# Swapping residues in a minibinder against a Paenibacillus lipoprotein

The target is the lipoprotein SmpA/OmlA domain-containing protein from Paenibacillus.

Target sequence, possibly a single domain: MSLLTLSACGSSGPTQADFDSLQERVAGLEQQLAAKEQELEELKSTVVAINQAGGSVDASAPSDNGPADKGDDVRITFDQYQQIVIGMTYDEVKNIVGGDGSALSETADMIVYSYYGAGDTGANAILSFNKGKLLSKAQAGLE

Starting binder sequence: SSSSSSSSLKAELKNILKNLKETKKDLIKFVKHASGKLKKEGKKLIKKTDALIAKTQKLIAAV

Here is the predicted structure of the unmutated complex.
Amino acid sequence: MSLLTLSACGSSGPTQADFDSLQERVAGLEQQLAAKEQELEELKSTVVAINQAGGSVDASAPSDNGPADKGDDVRITFDQYQQIVIGMTYDEVKNIVGGDGSALSETADMIVYSYYGAGDTGANAILSFNKGKLLSKAQAGLE
Amino acid sequence: SSSSSSSSLKAELKNILKNLKETKKDLIKFVKHASGKLKKEGKKLIKKTDALIAKTQKLIAAV
Repeated sequence: MSLLTLSACGSSGPTQADFDSLQERVAGLEQQLAAKEQELEELKSTVVAINQAGGSVDASAPSDNGPADKGDDVRITFDQYQQIVIGMTYDEVKNIVGGDGSALSETADMIVYSYYGAGDTGANAILSFNKGKLLSKAQAGLE
Repeated sequence: SSSSSSSSLKAELKNILKNLKETKKDLIKFVKHASGKLKKEGKKLIKKTDALIAKTQKLIAAV
């Protein structure tokens, strides 16, 4: 009979099983996202079929967002993150953070950047720009 | 009133985004206490999760 409700486990760190559980969560969400992406493509295909009579030679619209490169070695703090407001231009955000973010994804209208946060545990901020304006921001673990 | 499949799709994408952010939060906790190979693998999974978050936000904007 354990008088203490807390077992004194010898293992205090995360295990392979913990990682596998998190990986499965990510994989499940990836599958759900892929299903929704396909649903969206079907919707877009319907619209394209309707508009097919007006074919156009369309060059990809240039991105009004920042560069799609490997970013600088800038680290973002929680305070800097809080100064960033939805609707800011990339240049305004760059001035707050002090450098370019690392591009994770790019389309004609949208680019998503990652900024490593202060600390050494994978803390970061994810900033999404649509047509040169900040659409969404998210952070985890910033200090 | 205008309701459509795209409104439902956007709502579902936002739910996926919420779950991805929660998973990333748990991944950061995992990496914070992990060492060696598990820490490296955790950081890789964080990068994958960030890519999925970015893709989800892109899809939300496209809806």

Every structure and every effect on binding described here comes from computation, not from experiment.

## T23V

What happens when T23, in the binder's first helix, trades its hydroxyl for a methyl group?

Prediction: T23V is a better predicted binder and becomes the running best. The hydrogen bond to target R25 goes, but valine still lies against R25 and also reaches V26, which suggests a spot suited to nonpolar side chains. Elsewhere, binder K24 gains a hydrogen bond to the backbone of target G122, and binder K32 a salt bridge to target D120.

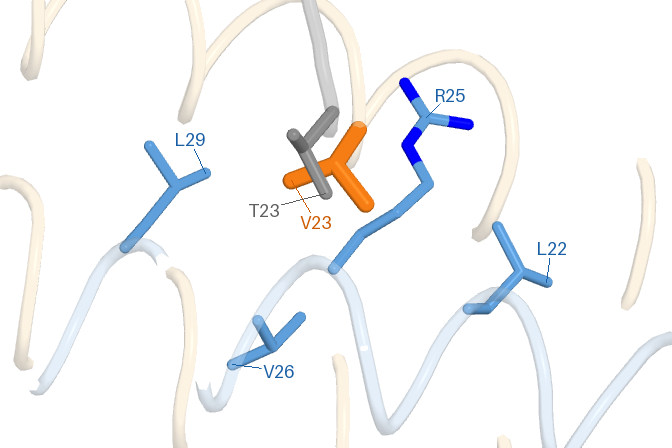
T23V, with the old side chain in gray, the new one in orange, and target L22, R25, V26 and L29 in blue. In every panel, a dashed line is a polar contact in that particular model; some don't hold up in repeat predictions, and the text doesn't count them.

## L20S

How does a small, polar serine fare in place of L20 in the binder's first helix?

Prediction: L20S is predicted to be tolerated, and the running best stands. Leucine rests against target L29, which serine only grazes. Binder L52 now meets L29, perhaps making up the difference.

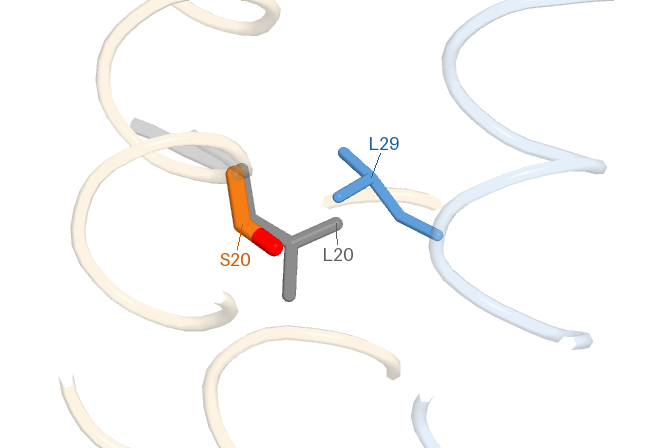
L20S beside target L29.

## V23D/K48Y/Q57T

What follows from V23D in the first helix together with K48Y and Q57T in the second?

Prediction: Predicted affinity falls, so the swaps are dropped. Binder D23 forms a salt bridge with target R25, but Y48 gives up the one lysine makes with target E30. Binder T57 loses glutamine's hydrogen bond to the target's I126 backbone and its contacts with S128 and S136. These losses may outweigh the new charge pair, though no swap can be blamed alone.

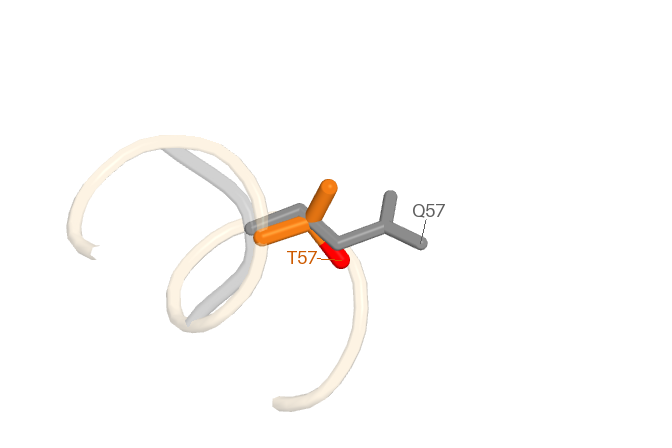
Q57T, with the old binder laid onto the new pose.

## K24S/I28V

What is the effect of shortening both K24 and I28 in the binder's first helix?

Prediction: K24S/I28V is a poorer predicted binder and is set aside. Binder K24 hydrogen-bonds to target G122 and N124, while I28 sits against target D120, G122 and A140. Neither replacement keeps a steady contact, and binder K32 loses its salt bridge to D120. Reaching these target loop and strand residues seems to take longer side chains.

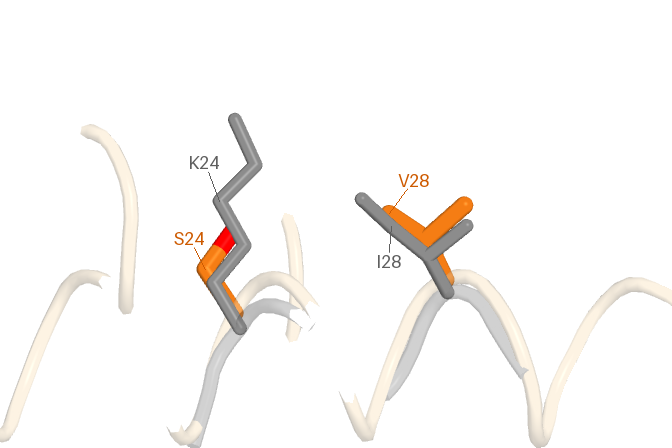
K24S and I28V, with the old binder superimposed on the new pose.

## E22D

Does it matter if the acid at binder position 22, in the first helix, is a carbon shorter?

Prediction: With E22D, predicted binding is about the same, and the running best keeps glutamate. Both acids only brush target R25, so there is probably little to gain or lose.

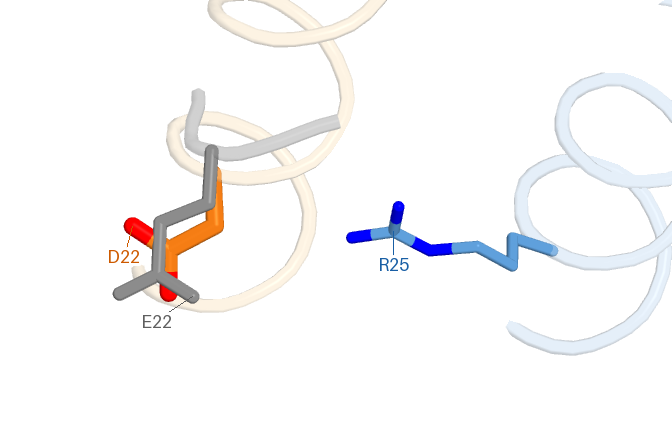
E22D near target R25.

## I16K/Q57M

How does the binder respond when I16K adds a charge to the first helix and Q57M removes an amide from the second?

Prediction: Predicted affinity rises, making this mutant the running best. Binder K16 gives up isoleucine's contact with target L33 but hydrogen-bonds to Q32. Binder M57 exchanges a hydrogen bond to the target backbone for a fit across strand residues I126, S128, K137 and A138. A flexible, nonpolar chain plausibly suits that surface, although either swap could supply the gain.

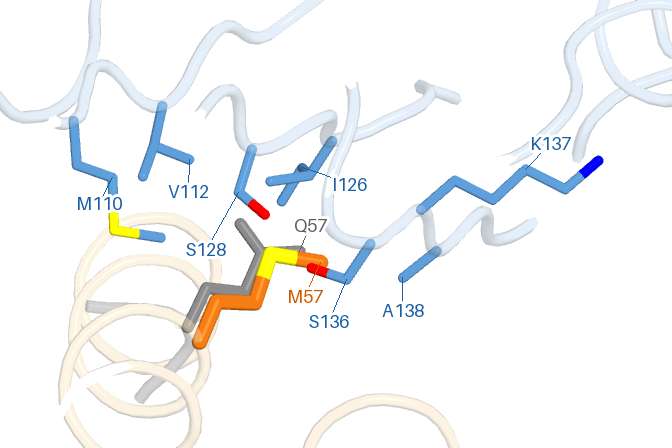
Q57M among target I126, S128, S136, K137 and A138.

## L13E/K16R/K32T

What comes of rearranging the first helix's charges with L13E, K16R and K32T?

Prediction: The combination is predicted to be damaging and is not kept. Binder R16 preserves the hydrogen bond to target Q32 and adds contact with L33. However, E13 hardly reaches target K36, where leucine rests, and T32 cannot form lysine's salt bridge with target D120. Those losses are the likelier causes.

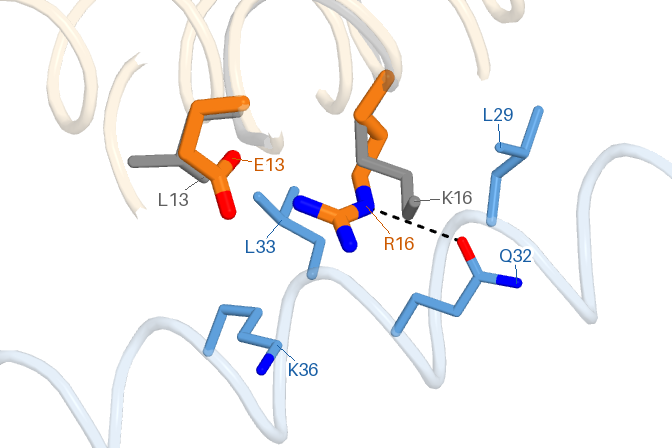
K16R and L13E with target L29, Q32, L33 and K36.

## S6R/S7A/E12D

What do S6R, S7A and E12D do near the binder's N-terminus?

Prediction: Predicted binding is stronger, and all three swaps enter the running best. Binder D12 retains the salt bridge to target K36 without glutamate's closeness to the like-charged target E39. Binder R6 only skims target L43, K44 and V47, and A7, like serine, makes no lasting contact. Less repulsion or a steadier helix might help, but this mutant cannot separate them.

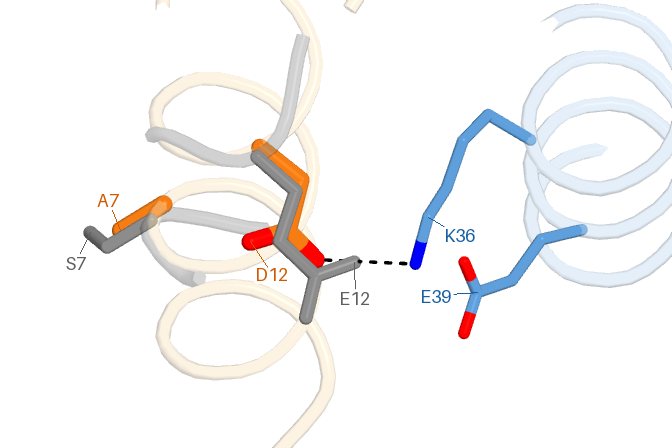
E12D and S7A, shown with target K36 and E39.

## E22A

What if binder E22 loses its charge altogether?

Prediction: E22A leaves predicted affinity essentially level and is not adopted here. Its faint contact with target R25 disappears, while binder R6 settles against target L43. As with E22D, the position appears to contribute little.

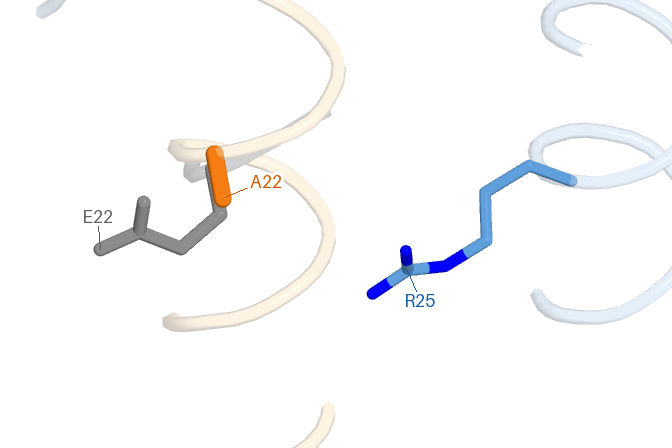
E22A near target R25.

## I28V/T56A

How does trimming a side chain in each helix, through I28V and T56A, affect the design?

Prediction: This mutant is a poorer predicted binder, so the running best holds. Binder A56 maintains threonine's contact with target L33, but V28 meets target A123 in place of G122 and A140. Binder K24 also loses its hydrogen bond to G122. The contacts point toward position 28, though neither mutant containing I28V tests it alone.

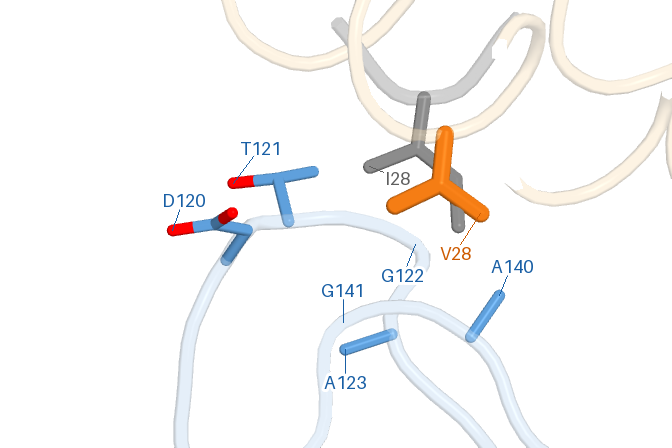
I28V with target D120 through A123, A140 and G141.

## D12W/L27F

What happens when D12W and L27F put aromatic rings on the first helix?

Prediction: Predicted binding is weaker, and both swaps are discarded. Binder F27 reaches target F19 and V26 as well as L22. Binder W12 lies against target Q32 and K36 but has no charge for the salt bridge, and nearby binder L9 and L13 lose contacts with the target helix. The added bulk may disturb how the helices lie together.

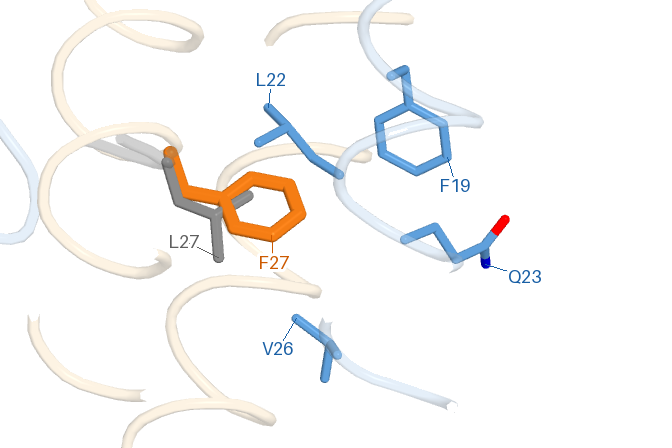
L27F among target F19, L22, Q23 and V26.

## K21E/E22A

What results from reversing the charge at first-helix position 21 alongside E22A?

Prediction: K21E/E22A is predicted to be advantageous and becomes the running best. Binder E21 stays against target A138 and adds a hydrogen bond to the backbone of Q139, where a carboxylate can accept a bond that lysine's amine cannot. Binder A22 makes no steady contact, and M57 gains target S136. Since E22A alone changes little, K21E probably accounts for the gain.

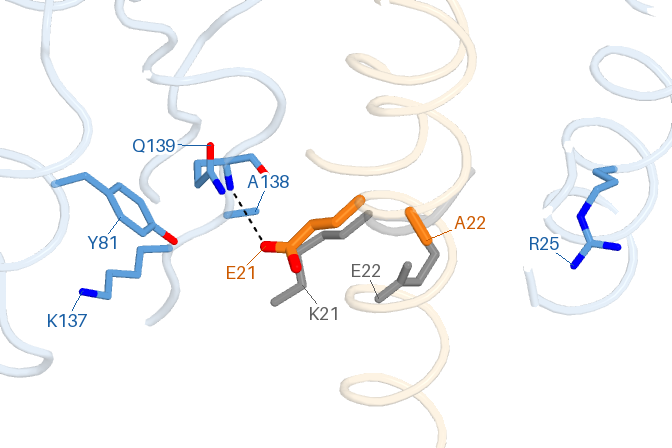
K21E and E22A with target R25, Y81, K137, A138 and Q139.

## F30Y/A62L

How do an added hydroxyl in the first helix, F30Y, and a larger side chain near the C-terminus, A62L, play out?

Prediction: The pair is predicted to be tolerated but is not carried forward. Binder Y30 keeps the ring's contacts with target P14, D18, F19 and L22 and hydrogen-bonds to the T15 backbone. Binder L62 meets target L40 more fully than alanine does, while binder L38 loses target F19. Extra contacts need not raise predicted affinity.

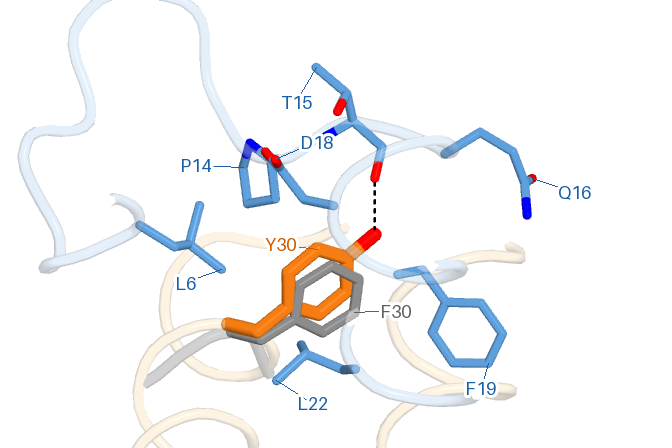
F30Y with target P14, T15, D18, F19 and L22.

## E21Y/V23N/I28F

Where do E21Y, V23N and I28F, all in the first helix, leave the design?

Prediction: Predicted affinity falls sharply, and the running best is unchanged. Binder Y21 lacks the hydrogen bond to target Q139, and polar N23 loses target V26. Binder F28 shifts from target G122 and A140 to T121, A123 and G141, while binder K24 and K32 lose their links to G122 and D120. The ring may fit this loop poorly, but all three swaps could contribute.

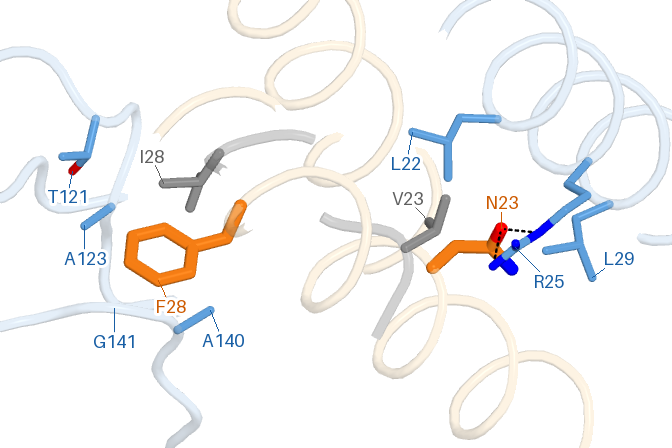
I28F and V23N with target R25, T121, A123, A140 and G141.

## K16I/H33K/M57Q

What if K16I and M57Q restore two starting residues while H33K changes the end of the first helix?

Prediction: The result is a poorer predicted binder and is not retained. Binder K33 touches target P14 just as histidine does. Binder I16 regains target L33 but loses the hydrogen bond to Q32, and Q57 recovers its bond to the target's I126 backbone but leaves K137 and A138. This agrees with the earlier gain from I16K/Q57M, again without separating the two.

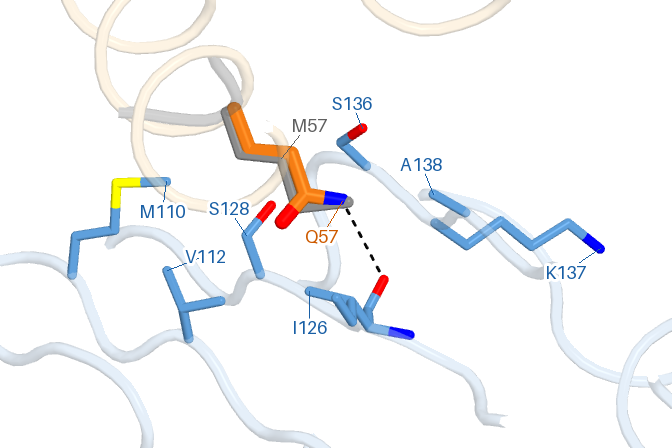
M57Q among target I126, S128, S136, K137 and A138.

## M57L

How does leucine compare with methionine at position 57 of the binder's second helix?

Prediction: M57L is predicted to be damaging, so methionine stays. Leucine holds target I126 and S128 but misses S136, K137 and A138, and new contacts elsewhere do not compensate. This lone swap shows that the position matters, and it suggests that methionine's long, unbranched shape counts beyond its nonpolar character.

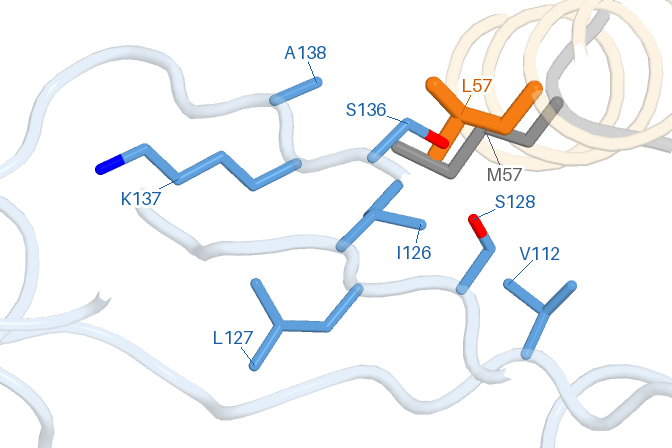
M57L with target V112, I126, S128, S136, K137 and A138.

## D12E/K58I

What follows when D12E lengthens an acid in the first helix and K58I removes a charge from the second?

Prediction: Predicted binding hardly moves, and neither swap is taken up. Binder E12 keeps the salt bridge to target K36 but again approaches E39. Binder I58 stays on target T107 and exchanges M110 for V112. Unless the swaps offset each other, repulsion from E39 seems a minor matter.

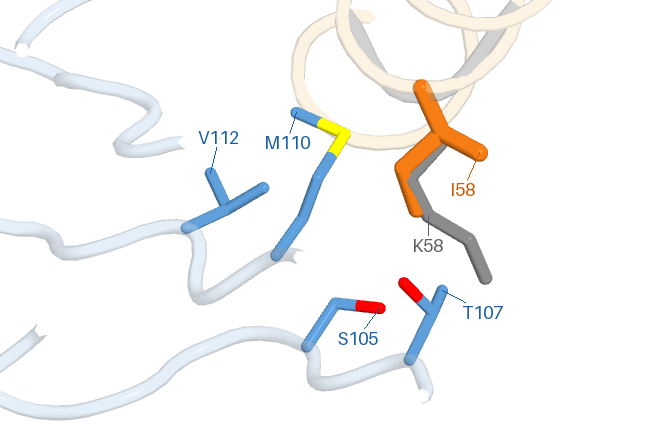
K58I beside target S105, T107, M110 and V112.

## I28R/K29R/L52F

How does the design fare with I28R and K29R in the first helix and L52F in the second?

Prediction: Predicted binding is far weaker, and the mutant is set aside. Binder R28 hydrogen-bonds to the target's T121 backbone but leaves A140, and binder E21 and I46 lose their links to target Q139 and G122. Binder position 29 makes no steady contact either way, while F52 adds target V26 to E30. Crowding by arginine at the loop is plausible, though not tested alone.

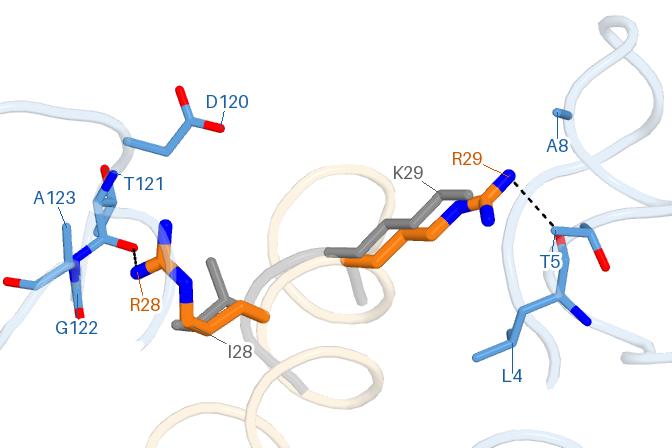
I28R and K29R with target L4, T5, A8 and D120 through A123.

## L38F

What does a phenylalanine ring do in place of L38, early in the binder's second helix?

Prediction: L38F is predicted to be tolerated, and the running best keeps leucine. The ring retains target T15, Q16 and F19 and adds P14. There appears to be room for it, but no clear benefit.

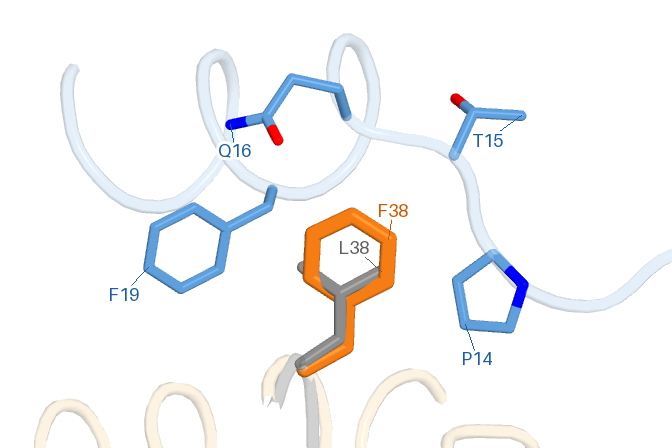
L38F beside target P14, T15, Q16 and F19.

## The final design and what the target wants

The overall best carries S6R/S7A/E12D/I16K/K21E/E22A/T23V/Q57M. It is a far better predicted binder than the start, and its interface is modelled with confidence.

Final sequence: SSSSSRASLKADLKNKLKNLEAVKKDLIKFVKHASGKLKKEGKKLIKKTDALIAKTMKLIAAV

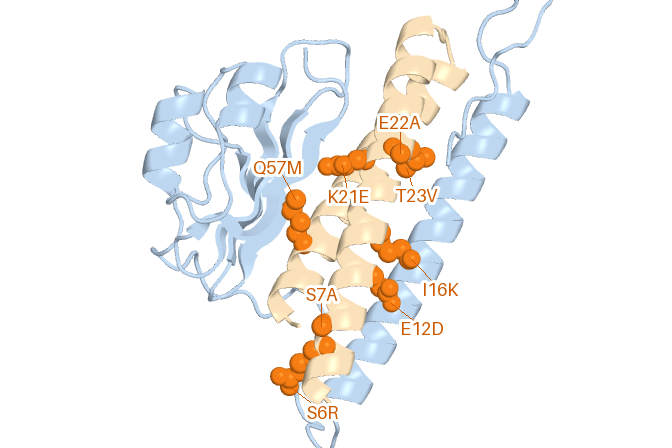
The whole final complex, with the target in pale blue, the binder in pale orange, and side chains that differ from the start as orange spheres.

The predictions favor a binder that engages both the target's long helix and its strands and loop. Along the helix, binder L9, L13, L27, F30, L45 and L59 supply nonpolar contact, and valine is preferred to threonine at 23. Polar partners accompany them: an acid at binder 12 for target K36, a hydrogen-bond donor at 16 for target Q32, and lysines at 48 and 55 for target E30 and E37.

On the strands and loop, the predictions favor a long, flexible methionine at binder 57 and glutamate at 21 for the target's Q139 backbone. They also support keeping lysine at 24 for target G122 and N124, isoleucine at 28 for target G122 and A140, and lysine at 32 for target D120.

They argue against leucine at binder 57 and, on the evidence of combined swaps only, against shortening 24 or 32, placing aspartate or asparagine at 23, or making 28 smaller or bulkier. Binder positions 20, 22 and 38 accept the swaps tried there with little change in predicted affinity.